# Substitutions in a nanobody directed at an ABM domain-containing protein

The target was an ABM domain-containing protein from the Terrabacteria group.

Target sequence: MITVVETWFLKAGLETQALKIMQEMDEIVGPGGHSDPGWIAHGRFLQSEEDPARVVMMYPWESRESHERITEAEEPLLRQFCVDYCAQPRVIEYFTELPVEVEHDH

Starting nanobody, numbered sequentially along the chain: EVQLVESGGGLVQPGGSLRLSCAASGFTFKSYHMSWVRQAPGKGLEWIGRISKAGATLYNPSLESLVTISRDNSKNTLYLQMNSLRAEDTATYYCARNTDYYEGSDRLYGLDVWGQGTTVTVSS

All structures and binding outcomes were computed from modelled interfaces, and none was measured.

## Round 1: Glu103Ser

By the model's reckoning, the Glu103Ser variant was a weaker binder than the starting design, which was retained. Glu103, in the nanobody's CDR3, had only grazed target Arg79 and Gln80, and the serine variant could not be placed reliably on the target. Removing a negative charge near Arg79 may have cost an attraction that needs no close contact.

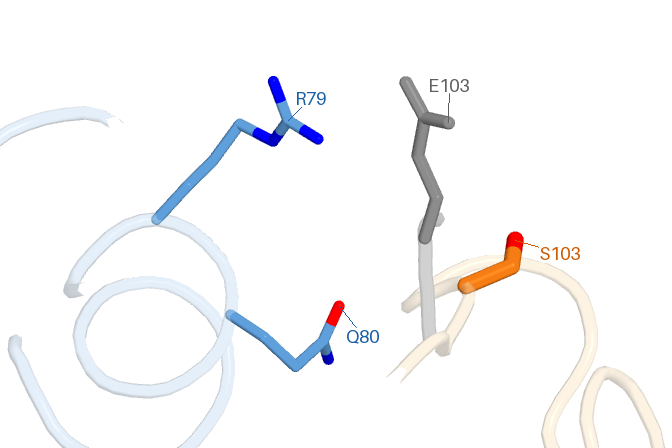
Glu103Ser is overlaid on the earlier pose beside target Arg79 and Gln80, with the old side chain gray, the new one orange and target residues blue. Dashes in these pictures mark polar contacts in a single prediction; the description keeps to bonds found in a majority of the models.

## Round 2: Leu58Asn/Gly104Gln

The takeaway for Leu58Asn/Gly104Gln was that predicted binding deteriorated. In CDR2, Leu58 had rested against target Leu14, Asp84 and Tyr85, while Gly104 in CDR3 had brushed target Gln80 and Val83. The variant had no dependable binding geometry. Polar asparagine would be a poor replacement in a largely hydrophobic contact, and glutamine might have crowded CDR3, but the two effects could not be separated.

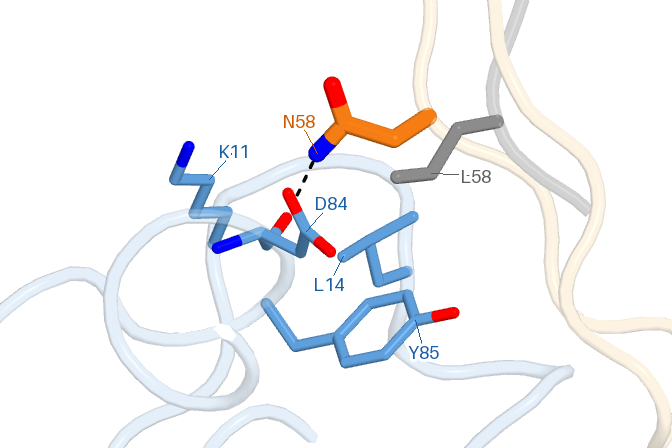
Leu58Asn is shown with target Lys11, Leu14, Asp84 and Tyr85.

## Round 3: Ser52His

The computed verdict on Ser52His was reduced binding. Ser52 in CDR2 had formed a hydrogen bond with target Glu24, whereas the histidine variant's placement was uncertain. Histidine can also donate a hydrogen bond, but its ring probably could not fit where the small hydroxyl had met the carboxylate.

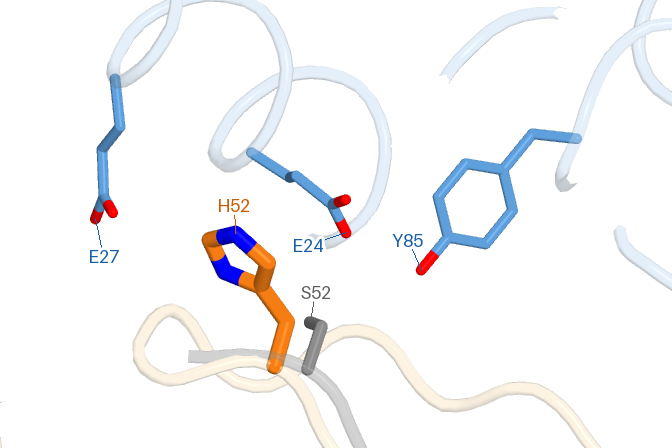
Ser52His is shown with target Glu24, Glu27 and Tyr85.

## Round 4: Gly55Asp

With Gly55Asp, the modelled interaction was essentially undisturbed. Gly55 in CDR2 had lain just within reach of target Lys20, and aspartate settled against that lysine without forming a salt bridge. Any attraction between the opposite charges may have been offset by the loss of glycine's backbone freedom. Glycine was retained.

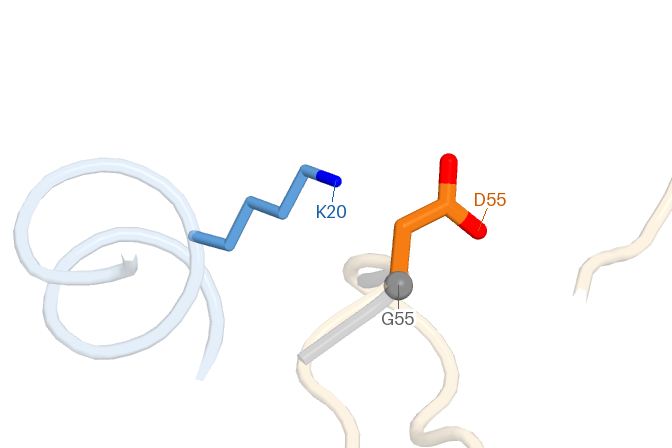
Gly55Asp is shown beside target Lys20.

## Round 5: Tyr102Gln/Arg107Lys

The Tyr102Gln/Arg107Lys variant's engagement with the target was predicted to remain about steady. In CDR3, Tyr102 had leaned on target Gln80, which glutamine only skimmed, while lysine preserved the salt bridge from position 107 to target Asp84. This suggested that either cation could serve and that the ring at 102 was dispensable in this pairing. Neither substitution was kept.

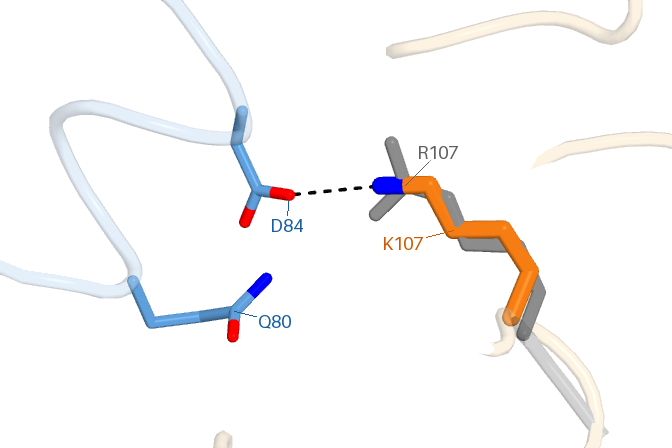
Arg107Lys is shown with target Gln80 and Asp84.

## Round 6: Leu58Phe/Tyr102Ala

The model judged Leu58Phe/Tyr102Ala a weaker binder than the best design so far, still the starting sequence. Leu58 had fitted against target Leu14, Asp84 and Tyr85, and Tyr102 against target Gln80, but the variant's contacts could not be established. Phenylalanine is hydrophobic like leucine, yet its broad, rigid ring may have been the wrong shape. Trimming residue 102 to a methyl group could also have contributed.

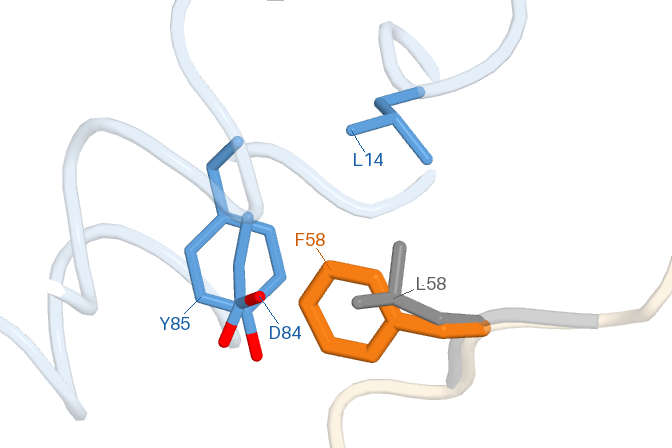
Leu58Phe is overlaid on the earlier pose with target Leu14, Asp84 and Tyr85.

## Round 7: Tyr101Thr

For Tyr101Thr, the upshot was that predicted binding held roughly steady. Tyr101 in CDR3 had made only glancing contact with target Arg79, and the shorter threonine had no lasting partner on the target. The ring therefore seemed to contribute little, although with nothing gained it stayed in the design.

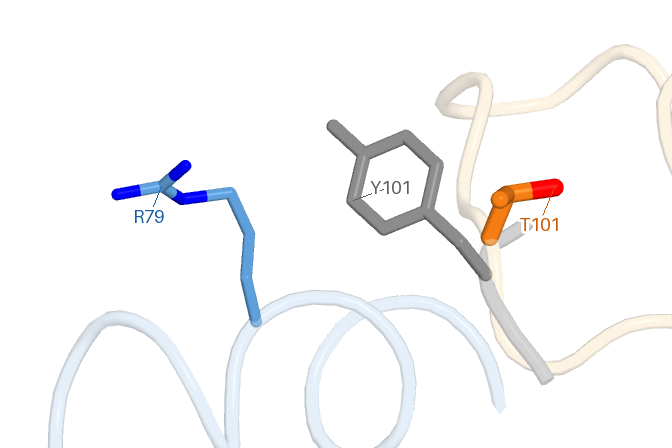
Tyr101Thr is shown with target Arg79.

## Round 8: Ala56His/Tyr101Trp

The verdict on Ala56His/Tyr101Trp was a fall in predicted binding. Ala56 in CDR2 had been tucked against target Lys20, Ile21 and Tyr85, while Tyr101 lay at the margin near target Arg79. No convincing complex emerged for the variant. A polar ring in the largely nonpolar space around residue 56 was a plausible cause, though the bulky tryptophan could not be cleared of blame.

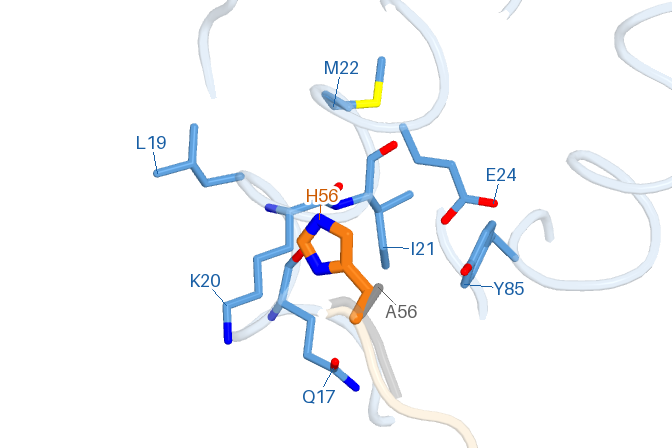
Ala56His is overlaid on the earlier pose among target residues including Lys20, Ile21 and Tyr85.

## Round 9: Ser52Tyr/Gly55Ala

Owing to Ser52Tyr/Gly55Ala, the modelled interaction was undermined. Ser52 had been hydrogen-bonded to target Glu24 and Gly55 had lightly touched target Lys20, but the variant found no well-defined position. Position 55 had already tolerated aspartate, whereas histidine at 52 had been unfavorable, so crowding by tyrosine was the likelier explanation, though it was not tested alone.

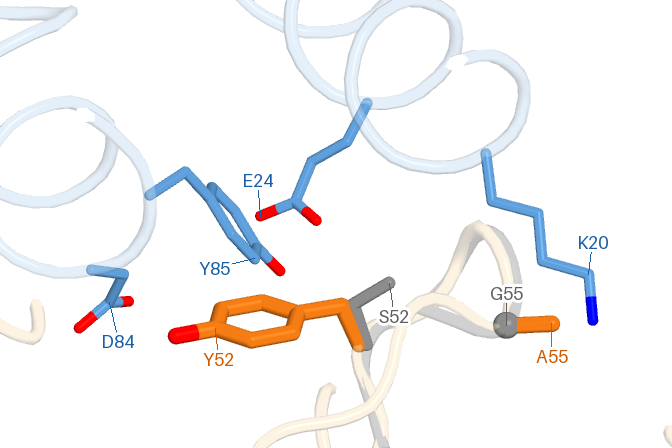
Ser52Tyr/Gly55Ala is overlaid on the earlier pose with target Lys20, Glu24, Asp84 and Tyr85.

## Round 10: His33Arg/Tyr101Asp

The His33Arg/Tyr101Asp variant's hold on the target was expected to stay much the same. Arg33 in CDR1, like the histidine before it, scarcely reached target Glu24, and Asp101 lost tyrosine's faint contact with target Arg79. Elsewhere, nanobody Lys53 came to rest on target Glu27, while nanobody Ala54 ceased to pack against Glu24. The new charges complemented nearby target residues but were apparently too poorly placed to form salt bridges, and neither was adopted.

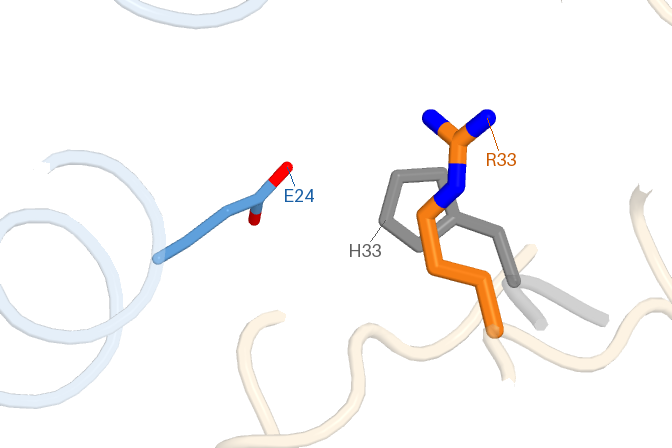
His33Arg is shown with target Glu24.

## Round 11: Ala54Val

By the model's estimate, the Ala54Val variant was a stronger binder than the best design so far, and it was carried forward. Ala54 in CDR2 had lain against target Gln23 and Glu24. Valine instead met Lys20 and Glu24, one helical turn apart, while nanobody Ala56 gave up its own contact with Lys20. The branched side chain probably covered more of the nonpolar stems of these charged residues.

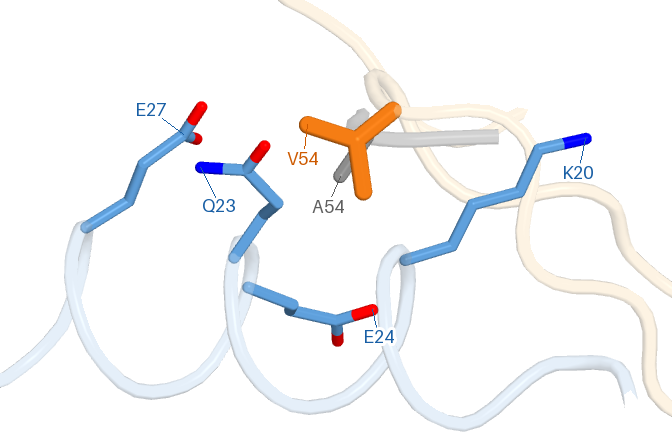
Ala54Val is shown with target Lys20, Gln23, Glu24 and Glu27.

## Round 12: Val54Asp/Gly104Ser

The takeaway for Val54Asp/Gly104Ser was that predicted binding deteriorated sharply. In the best design so far, Val54 sat against target Lys20 and Glu24, and the backbone of Gly104 formed a hydrogen bond with target Gln80. The variant yielded no trustworthy arrangement. Aspartate probably replaced nonpolar contact with repulsion from target Glu24 and nearby Glu27, and serine may also have disturbed the backbone geometry at 104.

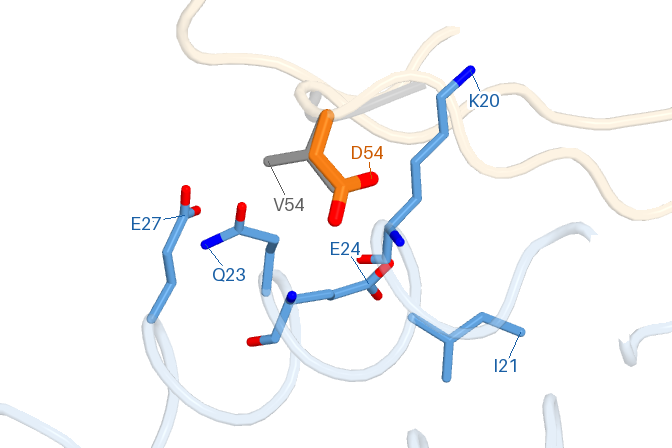
Val54Asp is overlaid on the earlier pose with target Lys20, Ile21, Gln23, Glu24 and Glu27.

## Round 13: Arg50Asn

The computed verdict on Arg50Asn was greatly reduced binding. Arg50 in CDR2 had made both a salt bridge to target Asp84 and a hydrogen bond to target Tyr85, and without it the model could not seat the nanobody with any certainty. Asparagine is neutral and was presumably too short to reach those partners. So large a loss from one substitution marked Arg50 as a likely anchor.

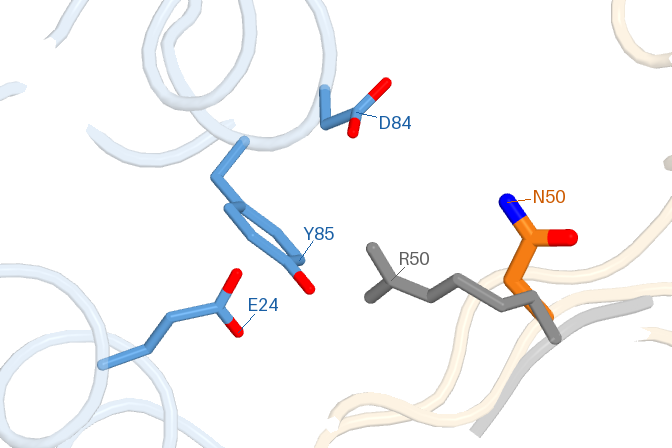
Arg50Asn is shown with target Glu24, Asp84 and Tyr85.

## Round 14: Ala56Val/Tyr109Leu

Through Ala56Val/Tyr109Leu, the modelled interaction was reinforced, and both substitutions joined Val54 in the design. Ala56 had by then packed only against target Tyr85, whereas valine reached Lys20, Ile21 and Tyr85. Nanobody Arg50 also gained packing against Tyr85. Residue 109 in CDR3 had no persistent target contact as either tyrosine or leucine. Better filling of the space at 56 was thus the simplest reading, although an indirect effect of Leu109 remained possible.

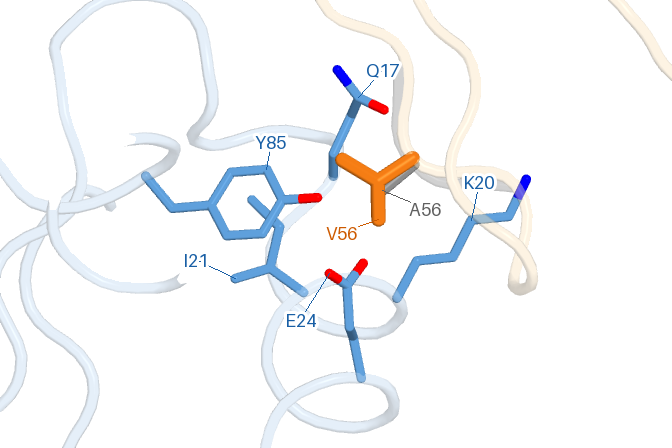
Ala56Val is shown with target Gln17, Lys20, Ile21, Glu24 and Tyr85.

## Round 15: Thr57Tyr

The Thr57Tyr variant's engagement with the target was predicted to stay about level. Thr57 in CDR2 had hydrogen-bonded to target Gln17 through both backbone and side chain. Tyrosine kept the backbone bond and exchanged the other for packing against Gln17, while nanobody Glu103 gained a backbone hydrogen bond with target Gln80. Gains and losses apparently balanced, and threonine was retained.

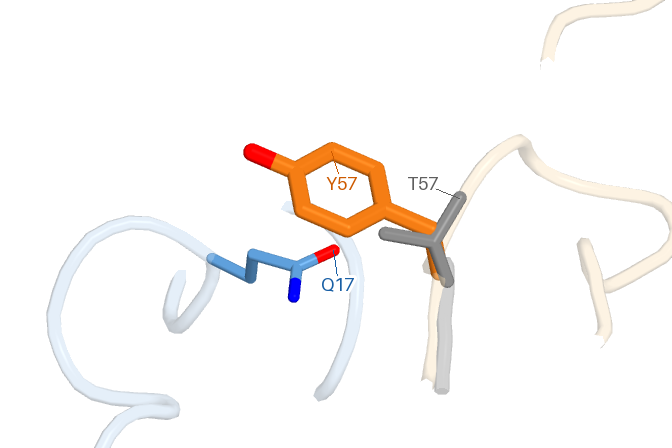
Thr57Tyr is shown beside target Gln17.

## Round 16: Arg107Tyr

The model rated Arg107Tyr a stronger binder than the best design so far, and the substitution was kept. The salt bridge from this CDR3 position to target Asp84 became a hydrogen bond, and nanobody Arg50 lost its packing against target Tyr85. These contacts did not readily explain the gain. With Arg50 already paired to Asp84, a second cation may have offered less than a neutral, less flexible donor.

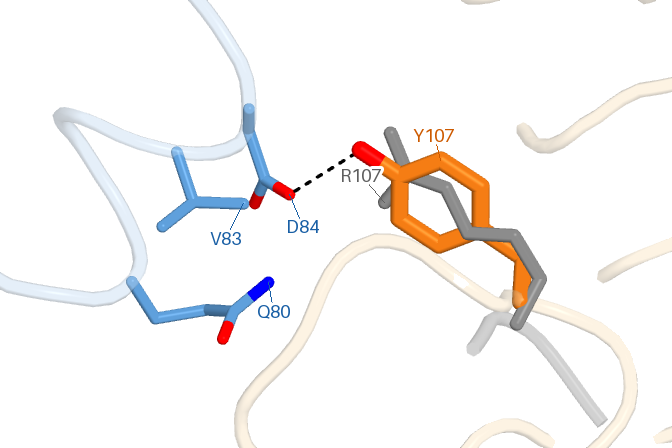
Arg107Tyr is shown with target Gln80, Val83 and Asp84.

## Round 17: Val54Ile/Leu58Lys

For Val54Ile/Leu58Lys, the upshot was a steep decline in predicted binding, and the pair was discarded. Val54 had rested on target Glu24, and Leu58 on target Leu14, Asp84 and Tyr85, but the variant's binding mode was unresolved. Lysine's charge was probably costly in leucine's largely hydrophobic setting, even with Asp84 nearby. Isoleucine was the milder change, though its extra carbon might also have caused crowding.

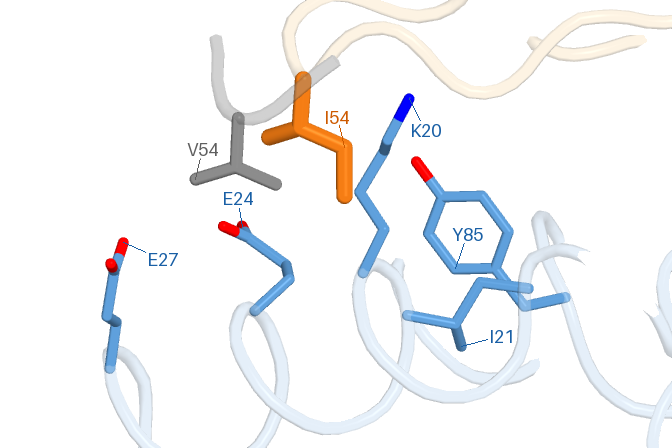
Val54Ile is shown with target Lys20, Ile21, Glu24, Glu27 and Tyr85.

## The final design and what the target favored

The best design overall came from round 16 and carried Ala54Val/Ala56Val/Arg107Tyr/Tyr109Leu. It was predicted to bind far better than the starting nanobody, and its interface was modelled with moderate confidence.

Final sequence: EVQLVESGGGLVQPGGSLRLSCAASGFTFKSYHMSWVRQAPGKGLEWIGRISKVGVTLYNPSLESLVTISRDNSKNTLYLQMNSLRAEDTATYYCARNTDYYEGSDYLLGLDVWGQGTTVTVSS

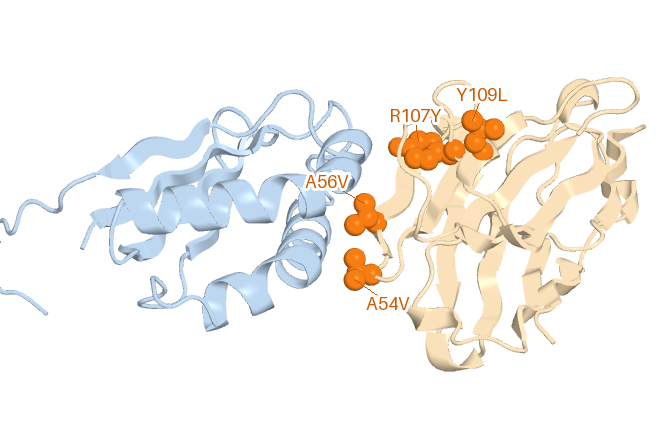
The final complex is shown with the target pale blue, the nanobody pale orange and the side chains that differ from the start as orange spheres.

The predictions favored a binder that relied chiefly on CDR2. Its polar contacts came from a long, cationic Arg50 reaching target Asp84 and Tyr85, a small Ser52 bonded to target Glu24, and a backbone bond from residue 57 to target Gln17, for which threonine and tyrosine both served. Compact aliphatic side chains supplied the packing: Val54 against target Glu24, Val56 against target Lys20, Ile21 and Tyr85, and Leu58 against target Leu14, Asp84 and Tyr85.

In CDR3, the predictions favored an acidic Glu103, which formed a salt bridge with target Arg79 in the final model, and tyrosine at 107 as a hydrogen-bond partner for target Asp84. Gly104 contributed a backbone bond to target Gln80. New charges at the peripheral positions 33, 55 and 101 brought no predicted benefit.

The clearest changes to avoid were replacing Arg50 with a short neutral residue, putting a ring at 52 and removing the acid at 103. Variants with an acid at 54, histidine at 56, a polar, charged or aromatic residue at 58, or a side chain at 104 were also predicted to bind less well, although each of these was tried only alongside a second substitution.